Nanobody mutants against an Oxalobacteraceae surface antigen

Target, a surface antigen from Oxalobacteraceae: MYKKSLKIISAAAVLLLAASSVQAANMRFLDATPITYLKKKDHADLHKAAAAVLDDKKDGESANWTNEGLGNSVRINAEISVANTTNDNATTCRSLTVVLHAKGQDQTLTLPLCKKAAGAWAIEKK

Starting nanobody (both chains numbered sequentially): QVQLVESGGGLVQAGGSLKVSCAASGRTFSDKVAAWFRQAPGKEREFVSGINFAGLTKYADSVKGRFTISRDNTKNTVSLQMDSLKPEDTAVYYCAALPFLALMGITPDSADYWGQGTQVTVSS

Backbone model:
């Protein structure tokens, strides 16, 4: 009986220390953005999803992506969309927008990409 | 102001090995793709290898199995280990920093920043 109560008190003390650790961890996460949580498998899968959107979606359309099942303990979601498609001399260019969600934060990335007829999509800086 | 500085170039015999490194100012590689390009005399600058901040890599077909790209996130550096070198690998090797997702397809036009280059010469 008494040892049960002592274990409960000890668990409460651990929870108080954990709460303090969470506050310190929150201060250290102030500069973290959703992009920083992506791991190798997440990047590989996101690249495939982005390429599929670039190839298959019409301007203004989007697809959802998640890293579920890829082994990352941080759940990351994205909305991937395309706009501003141009075609010139067998080169197609599009604006890709990726909105990342992780740890209660959002991050928006917009990238201009071009593809020559048989080539891969590549970021083109002007 | 971003600075990329290559080092480790030099002269090596065919079949030999060489390691080139790129140091970036600040935390440039923490959220960018780092890449190596090369330019031989009279040729256009071509992609060699790239690595993102999570360790995902890509290689040009001509160097696969011979070159290994790596990064040290604590030192904000990227290195290219070049084994089984051929005279065709002779070029100025350039370090570059590129945007997120650049590993989908890497071209010189993708780069935000360039280094000044380091000469690699492979003799017969």
């Amino acid at each position: 009986m008494y040892k049960k109560s002592l274990k409960i008190i000890s668990a409460a003390a651990v929870l108080l220390l954990a709460a303090s650790s969470v506050q310190a961890a929150n201060m250290r996460f102030l500069d973290a953005t959703p992009i920083t949580y992506l791991k190798k498998k997440d990047h590989a899968d996101l690249h495939k999803a982005a390429a599929a959107v670039l190839d298959d979606k019409k301007d203004g359309e989007s697809a959802n992506w998640t890293n579920e099942g890829l082994g990352n303990s941080v759940r990351i979601n994205a909305e991937i969309s395309v706009a501003n498609t141009t075609n010139d001399n067998a080169t197609t260019c599009r604006s890709l927008t990726v909105v990342l969600h992780a740890k209660g934060q959002d991050q928006t990335l917009t990238l201009p990409l071009c593809k020559k007829a048989a080539g891969a999509w590549a970021i083109e800086k002007k | 102001q971003v600075q990329l500085v290559e080092s480790g170039g030099g002269l090596v015999q065919a079949g030999g090995s060489l390691k080139v490194s790129c140091a970036a100012s600040g935390r440039t590689f923490s959220d960018k793709v780092a890449a190596w390009f090369r330019q031989a005399p009279g040729k256009e600058r071509e992609f060699v290898s790239g690595i993102n901040f999570a360790g995902l890599t890509k290689y040009a077909d001509s160097v696969k199995g011979r070159f290994t790209i790596s990064r040290d996130n604590t030192k904000n550096t990227v290195s290219l280990q070049m084994d089984s070198l051929k005279p065709e690998d002779t070029a100025v090797y350039y370090c570059a920093a590129l945007p997120f997702l650049a590993l989908m397809g890497i071209t010189p036009d993708s780069a935000d920043y360039w280094g000044q280059g380091t000469q690699v010469t492979v003799s017969s």

All structures and effects on binding were computed by structure prediction, not measured.

Mutant 1. D109R, in CDR3, was predicted to bind far better than its parent, the starting nanobody. Asp109 had placed a negative charge close to the target's Glu124. Arg109 instead packed against that glutamate and formed a salt bridge with it, while keeping the backbone hydrogen bond to target Lys125. Relief of the charge repulsion probably explained much of the gain. This mutant became the parent.

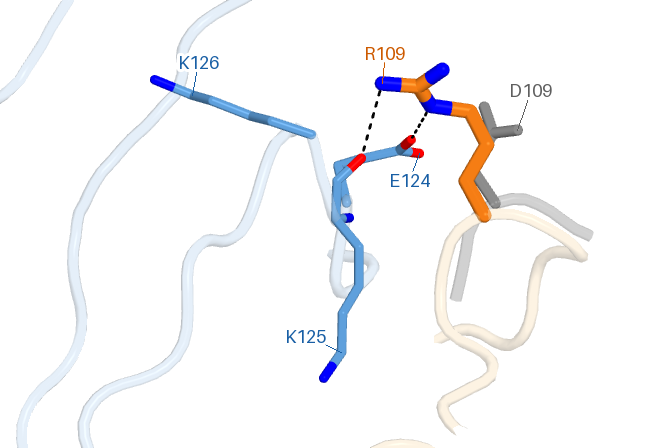
D109R near target Glu124, Lys125 and Lys126, with the old side chain in gray, the new one in orange and target residues in blue. Throughout, dashed lines are the polar contacts of just the one model drawn; the text follows the consensus of the predictions, so the two can differ.

Mutant 2. L56W in CDR2, combined with M104V in CDR3, came out far behind in the prediction, and the parent was kept. Leu56 had rested against target Lys40, His43 and Ala44, and Met104 against His47, Ala50 and Trp121. The mutant could not be placed reliably on the target. Tryptophan may have been too bulky, or valine too short to replace methionine, but the two effects could not be separated.

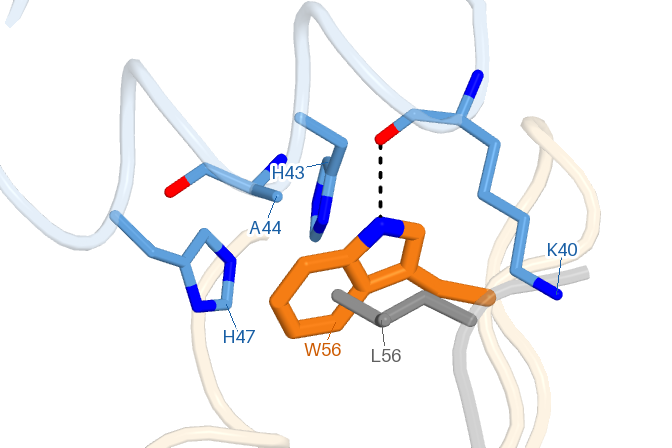
L56W beside target Lys40, His43, Ala44 and His47.

Mutant 3. The CDR3 edit S110Y was predicted to impair binding severely and was discarded. Ser110 had lain against target Ile123 and hydrogen-bonded to its backbone. With tyrosine, no dependable complex emerged. A small hydroxyl side chain suits such a close approach to the main chain, where an aromatic ring probably had no room.

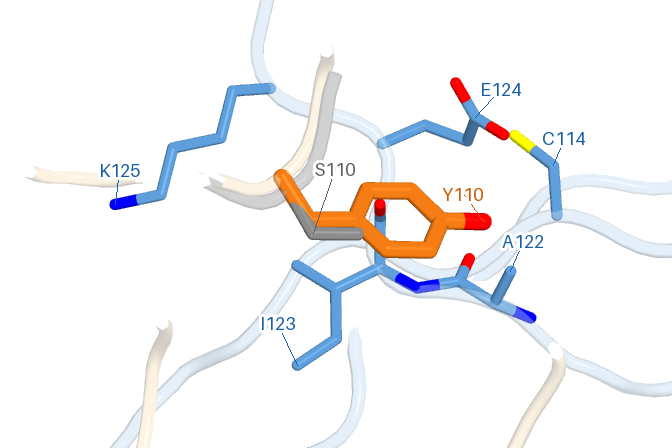
S110Y, laid onto the parent's pose, with target Ala122, Ile123, Glu124 and Lys125.

Mutant 4. S30R in CDR1 and R109K in CDR3 together improved predicted binding, and both were carried forward. Arg30, like the serine before it, only grazed target Thr36. Lys109 lost the salt bridge to target Glu124 but still packed against it and kept the backbone bond to Lys125. The neighboring Ser110 gained a backbone hydrogen bond with target Ile123, while the binder's Leu56 and Phe100 lost their packing on His43. Neither edit could be credited alone, but the salt bridge at position 109 appeared dispensable.

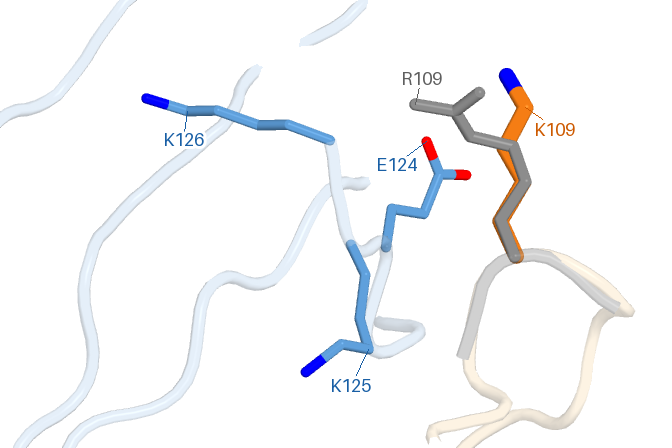
R109K near target Glu124, Lys125 and Lys126.

Mutant 5. With L56K in CDR2, the nanobody was predicted to bind far worse, so the leucine stayed. Leu56 had packed against target Lys40, whereas the mutant had no reliable binding position. The edit would have brought two positive side chains together, making repulsion a likely cause.

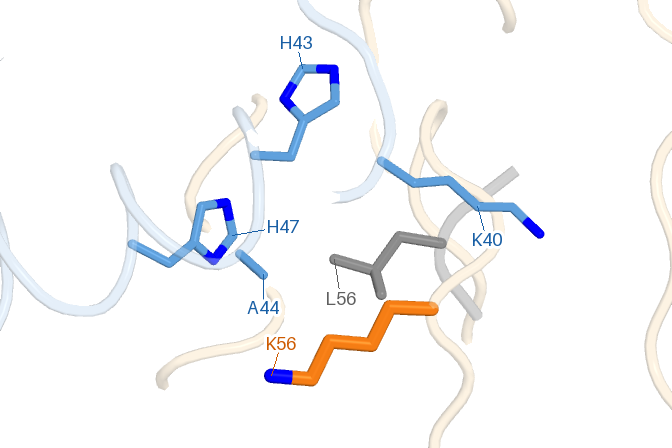
L56K beside target Lys40, His43, Ala44 and His47.

Mutant 6. L103F, in CDR3, fell far behind the parent in the prediction and was not retained. Leu103 had only brushed target His47, and Phe103 made no consistent contact. Although the binder's Leu56 and Phe100 gained some packing, Leu101 lost His47, and Lys109 lost both its packing on Glu124 and its backbone bond to Lys125. These changes suggested that the larger ring shifted how CDR3 sat on the target.

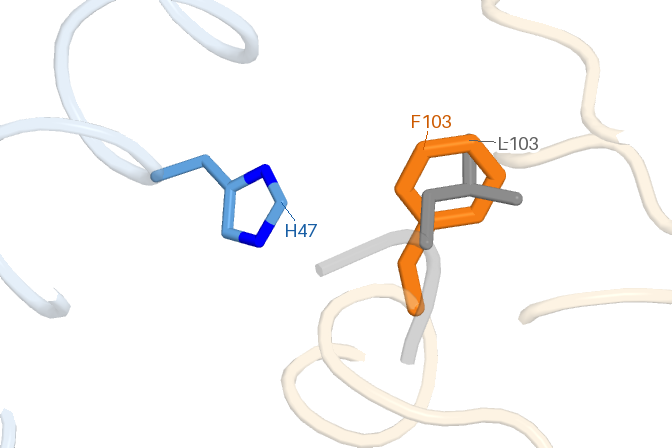
L103F near target His47.

Mutant 7. A large predicted loss of binding followed F100R in CDR3, and the parent was unchanged. Phe100 had packed against Ile35 and Leu46 from the target's helices and Leu109 from one of its strands. The arginine mutant yielded no convincing complex. This hydrophobic patch suits an aromatic ring and probably offered nothing to offset the burial of a charge.

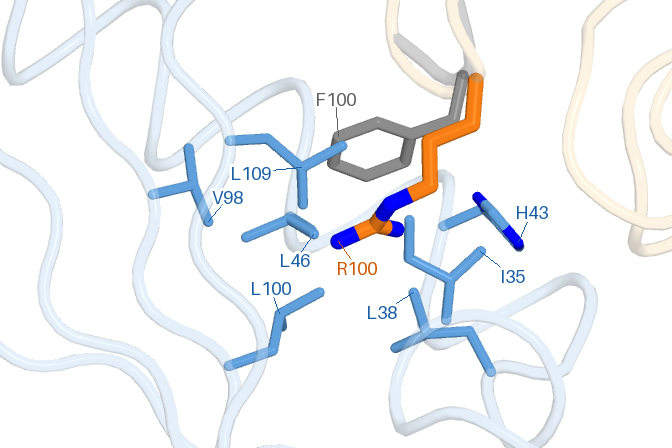
F100R, laid onto the parent's pose, among target Ile35, Leu38, His43, Leu46, Val98, Leu100 and Leu109.

Mutant 8. L56D, in CDR2, was predicted to bind better and became the parent. Asp56 packed against target Lys40, as leucine had. Elsewhere, the binder's Asp31 gained a hydrogen bond to target Gln107, while Asn52 lost its hydrogen bond to His43 and Leu101 its packing on His47. No salt bridge appeared at position 56, but the contrast with L56K suggested that negative charge was favored near Lys40.

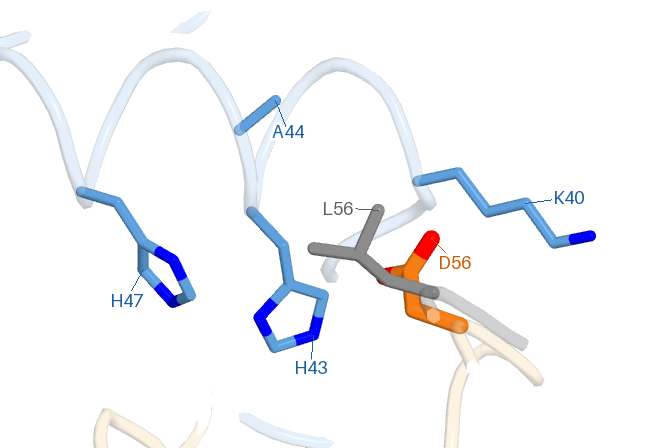
L56D beside target Lys40, His43, Ala44 and His47.

Mutant 9. Pairing N52Y in CDR2 with S110N in CDR3 sharply impaired predicted binding, and both edits were dropped. Asn52 had made only marginal contact with target His43, whereas Ser110 had packed on Ile123 and hydrogen-bonded to its backbone. The mutant's placement was uncertain. As with S110Y, a larger residue at position 110 may have disrupted this close fit, although Tyr52 could also have been responsible.

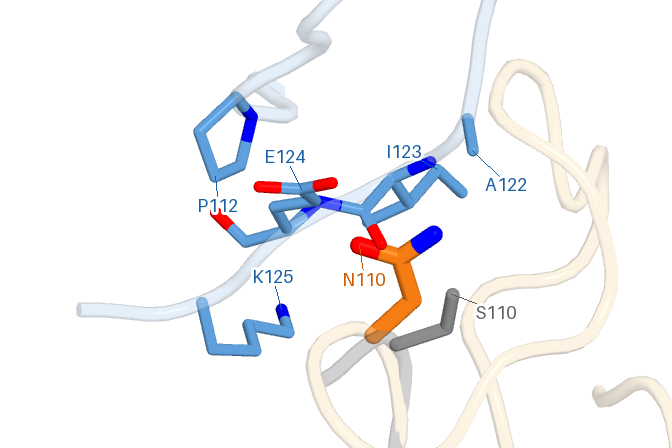
S110N, laid onto the parent's pose, with target Pro112, Ala122, Ile123, Glu124 and Lys125.

Mutant 10. The CDR3 edit D112N was predicted to bind far worse and was set aside. Asp112 had packed against target Lys125 and formed a salt bridge with it. With asparagine, the nanobody could not be docked with confidence. Because the two side chains are nearly the same shape, the loss pointed to the negative charge as the important feature.

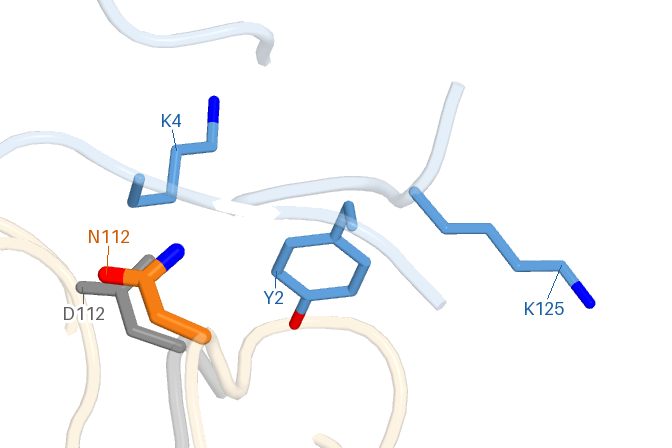
D112N with target Tyr2, Lys4 and Lys125.

Mutant 11. R27K in CDR1 with L101I in CDR3 came out far behind in the prediction, leaving the parent in place. Lys27 preserved the arginine's packing and salt bridge with target Asp31. Ile101 kept the leucine's contact with target Leu111 but exchanged Leu46 for His47, and the binder's Ala54 gained packing on His43. Isoleucine, which branches closer to the backbone, may have fitted the hydrophobic surface less well. However, it was not tested alone, and these modest changes did not clearly explain so large a loss.

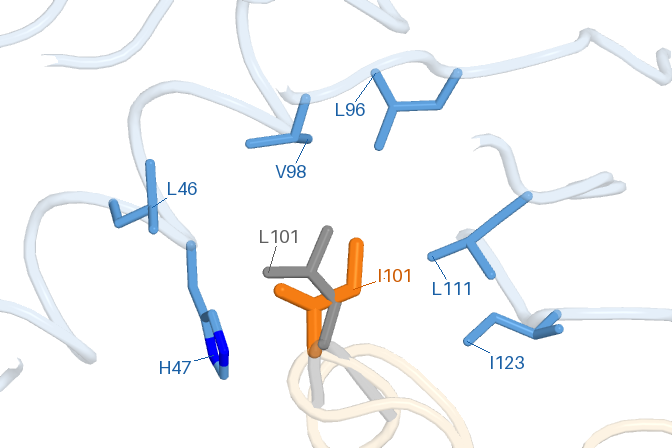
L101I among target Leu46, His47, Leu96, Val98, Leu111 and Ile123.

Mutant 12. Two CDR3 edits, L103F and G105D, were together predicted to impair binding greatly, and neither was kept. Leu103 had skimmed target His47, and Gly105 had lightly touched Trp121, Ala122 and Ile123. No reliable arrangement was found for the mutant. Aspartate may have crowded the target loop, but L103F had already caused a large predicted loss alone, so the effect of G105D remained unknown.

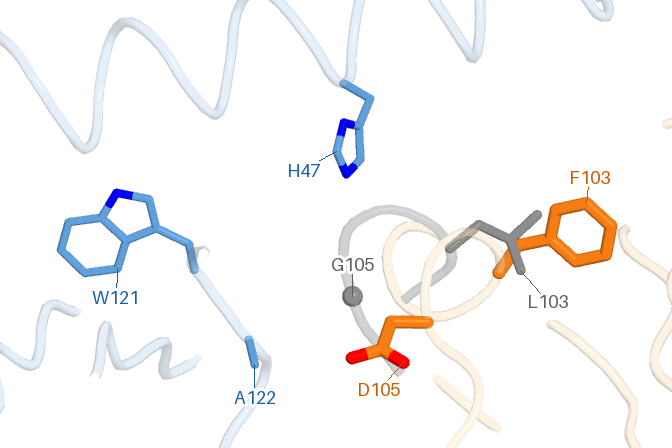
G105D and L103F with target His47, Trp121 and Ala122.

Mutant 13. The nanobody carrying R27P in CDR1 and L101D in CDR3 was predicted to bind far worse, and the parent stood. Arg27 had formed a salt bridge with target Asp31, and Leu101 had packed on Leu46 and Leu111. The mutant gave no trustworthy complex. Proline could not supply that salt bridge, and aspartate would have put a charge against hydrophobic side chains, so either edit might have sufficed.

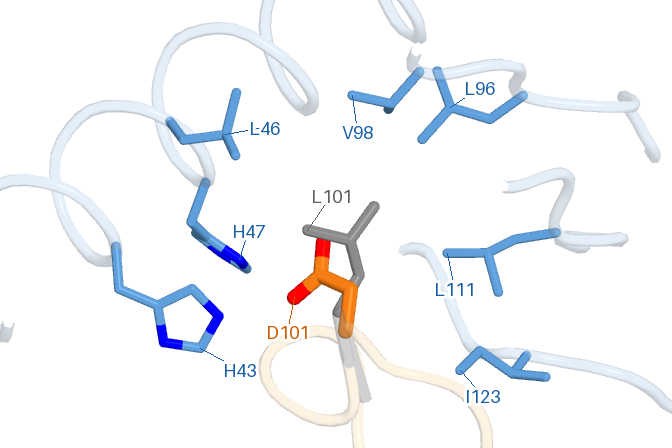
L101D among target His43, Leu46, His47, Leu96, Val98, Leu111 and Ile123.

Mutant 14. F53G, in CDR2, came out ahead in the prediction and was carried forward. Phe53 had packed against target Thr36, and glycine made no lasting contact. However, the binder's Arg30 gained packing on target Thr33, and Gly105 formed a backbone hydrogen bond with Ile123. Removing the ring may have let the other loops settle more closely, outweighing the lost contact.

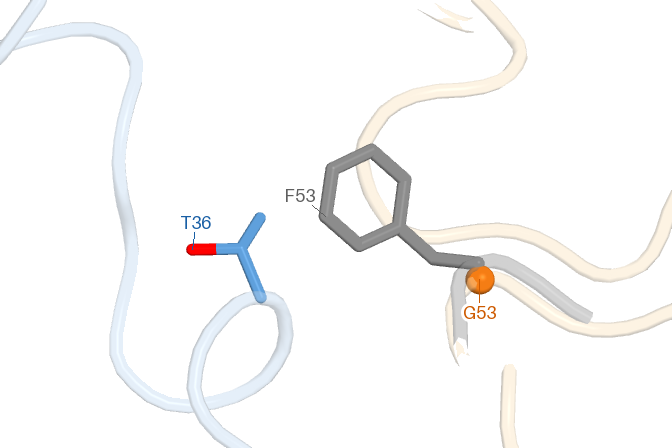
F53G near target Thr36.

Mutant 15. L103V, in CDR3, was predicted to bind worse and was not adopted. Val103 packed against target His47, which leucine had only grazed. At the same time, the binder's Asn52 lost its packing on His43, Leu101 on Leu46, and Met104 on Ala50. Together with L103F, this suggested that Leu103 mattered more for positioning its neighbors than for its own contact.

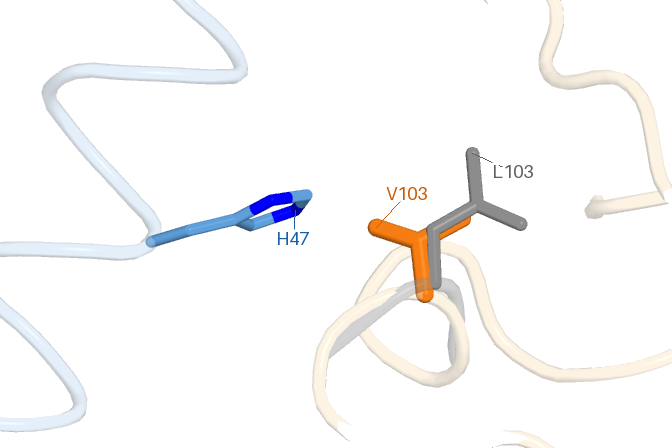
L103V near target His47.

The best design overall was mutant 14, which differed from the start by S30R, F53G, L56D and D109K. It was predicted to bind far better than the starting nanobody, with a confidently modelled interface.

Final sequence: QVQLVESGGGLVQAGGSLKVSCAASGRTFRDKVAAWFRQAPGKEREFVSGINGAGDTKYADSVKGRFTISRDNTKNTVSLQMDSLKPEDTAVYYCAALPFLALMGITPKSADYWGQGTQVTVSS

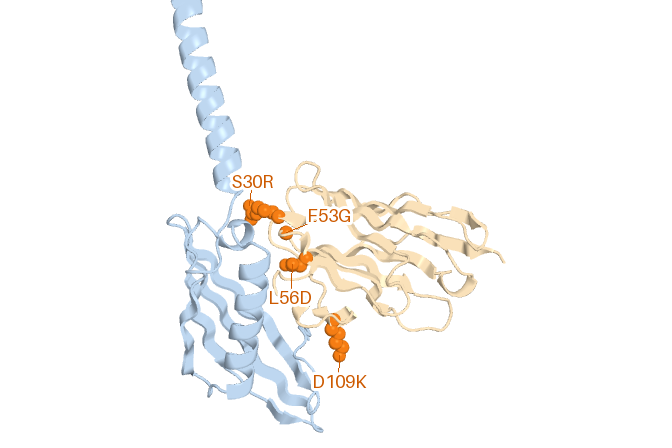
The final complex, with the target in pale blue, the binder in pale orange and side chains that differ from the start as orange spheres.

The predictions favored a binder with a hydrophobic CDR3 center: Phe100 against target Ile35, Leu38, Leu46, Leu100 and Leu109, Leu101 against Leu46 and Leu111, and Met104 against His47, Ala50 and Ala51. Leucine was preferred at position 103. Along the target's C-terminal stretch, they favored backbone hydrogen bonds from Gly105 and Lys109, a small serine at 110 against Ile123, a positive residue at 109 beside Glu124, and a negative one at 112 opposite Lys125. In the other loops, the preferred design had Arg27 paired with target Asp31, Arg30 against Thr33 and Thr36, glycine at 53, and aspartate at 56 near Lys40. The predictions argued against charge in the hydrophobic center, like charges facing Lys40 or Glu124, neutralizing the binder's Asp112, and aromatic bulk at positions 103 and 110.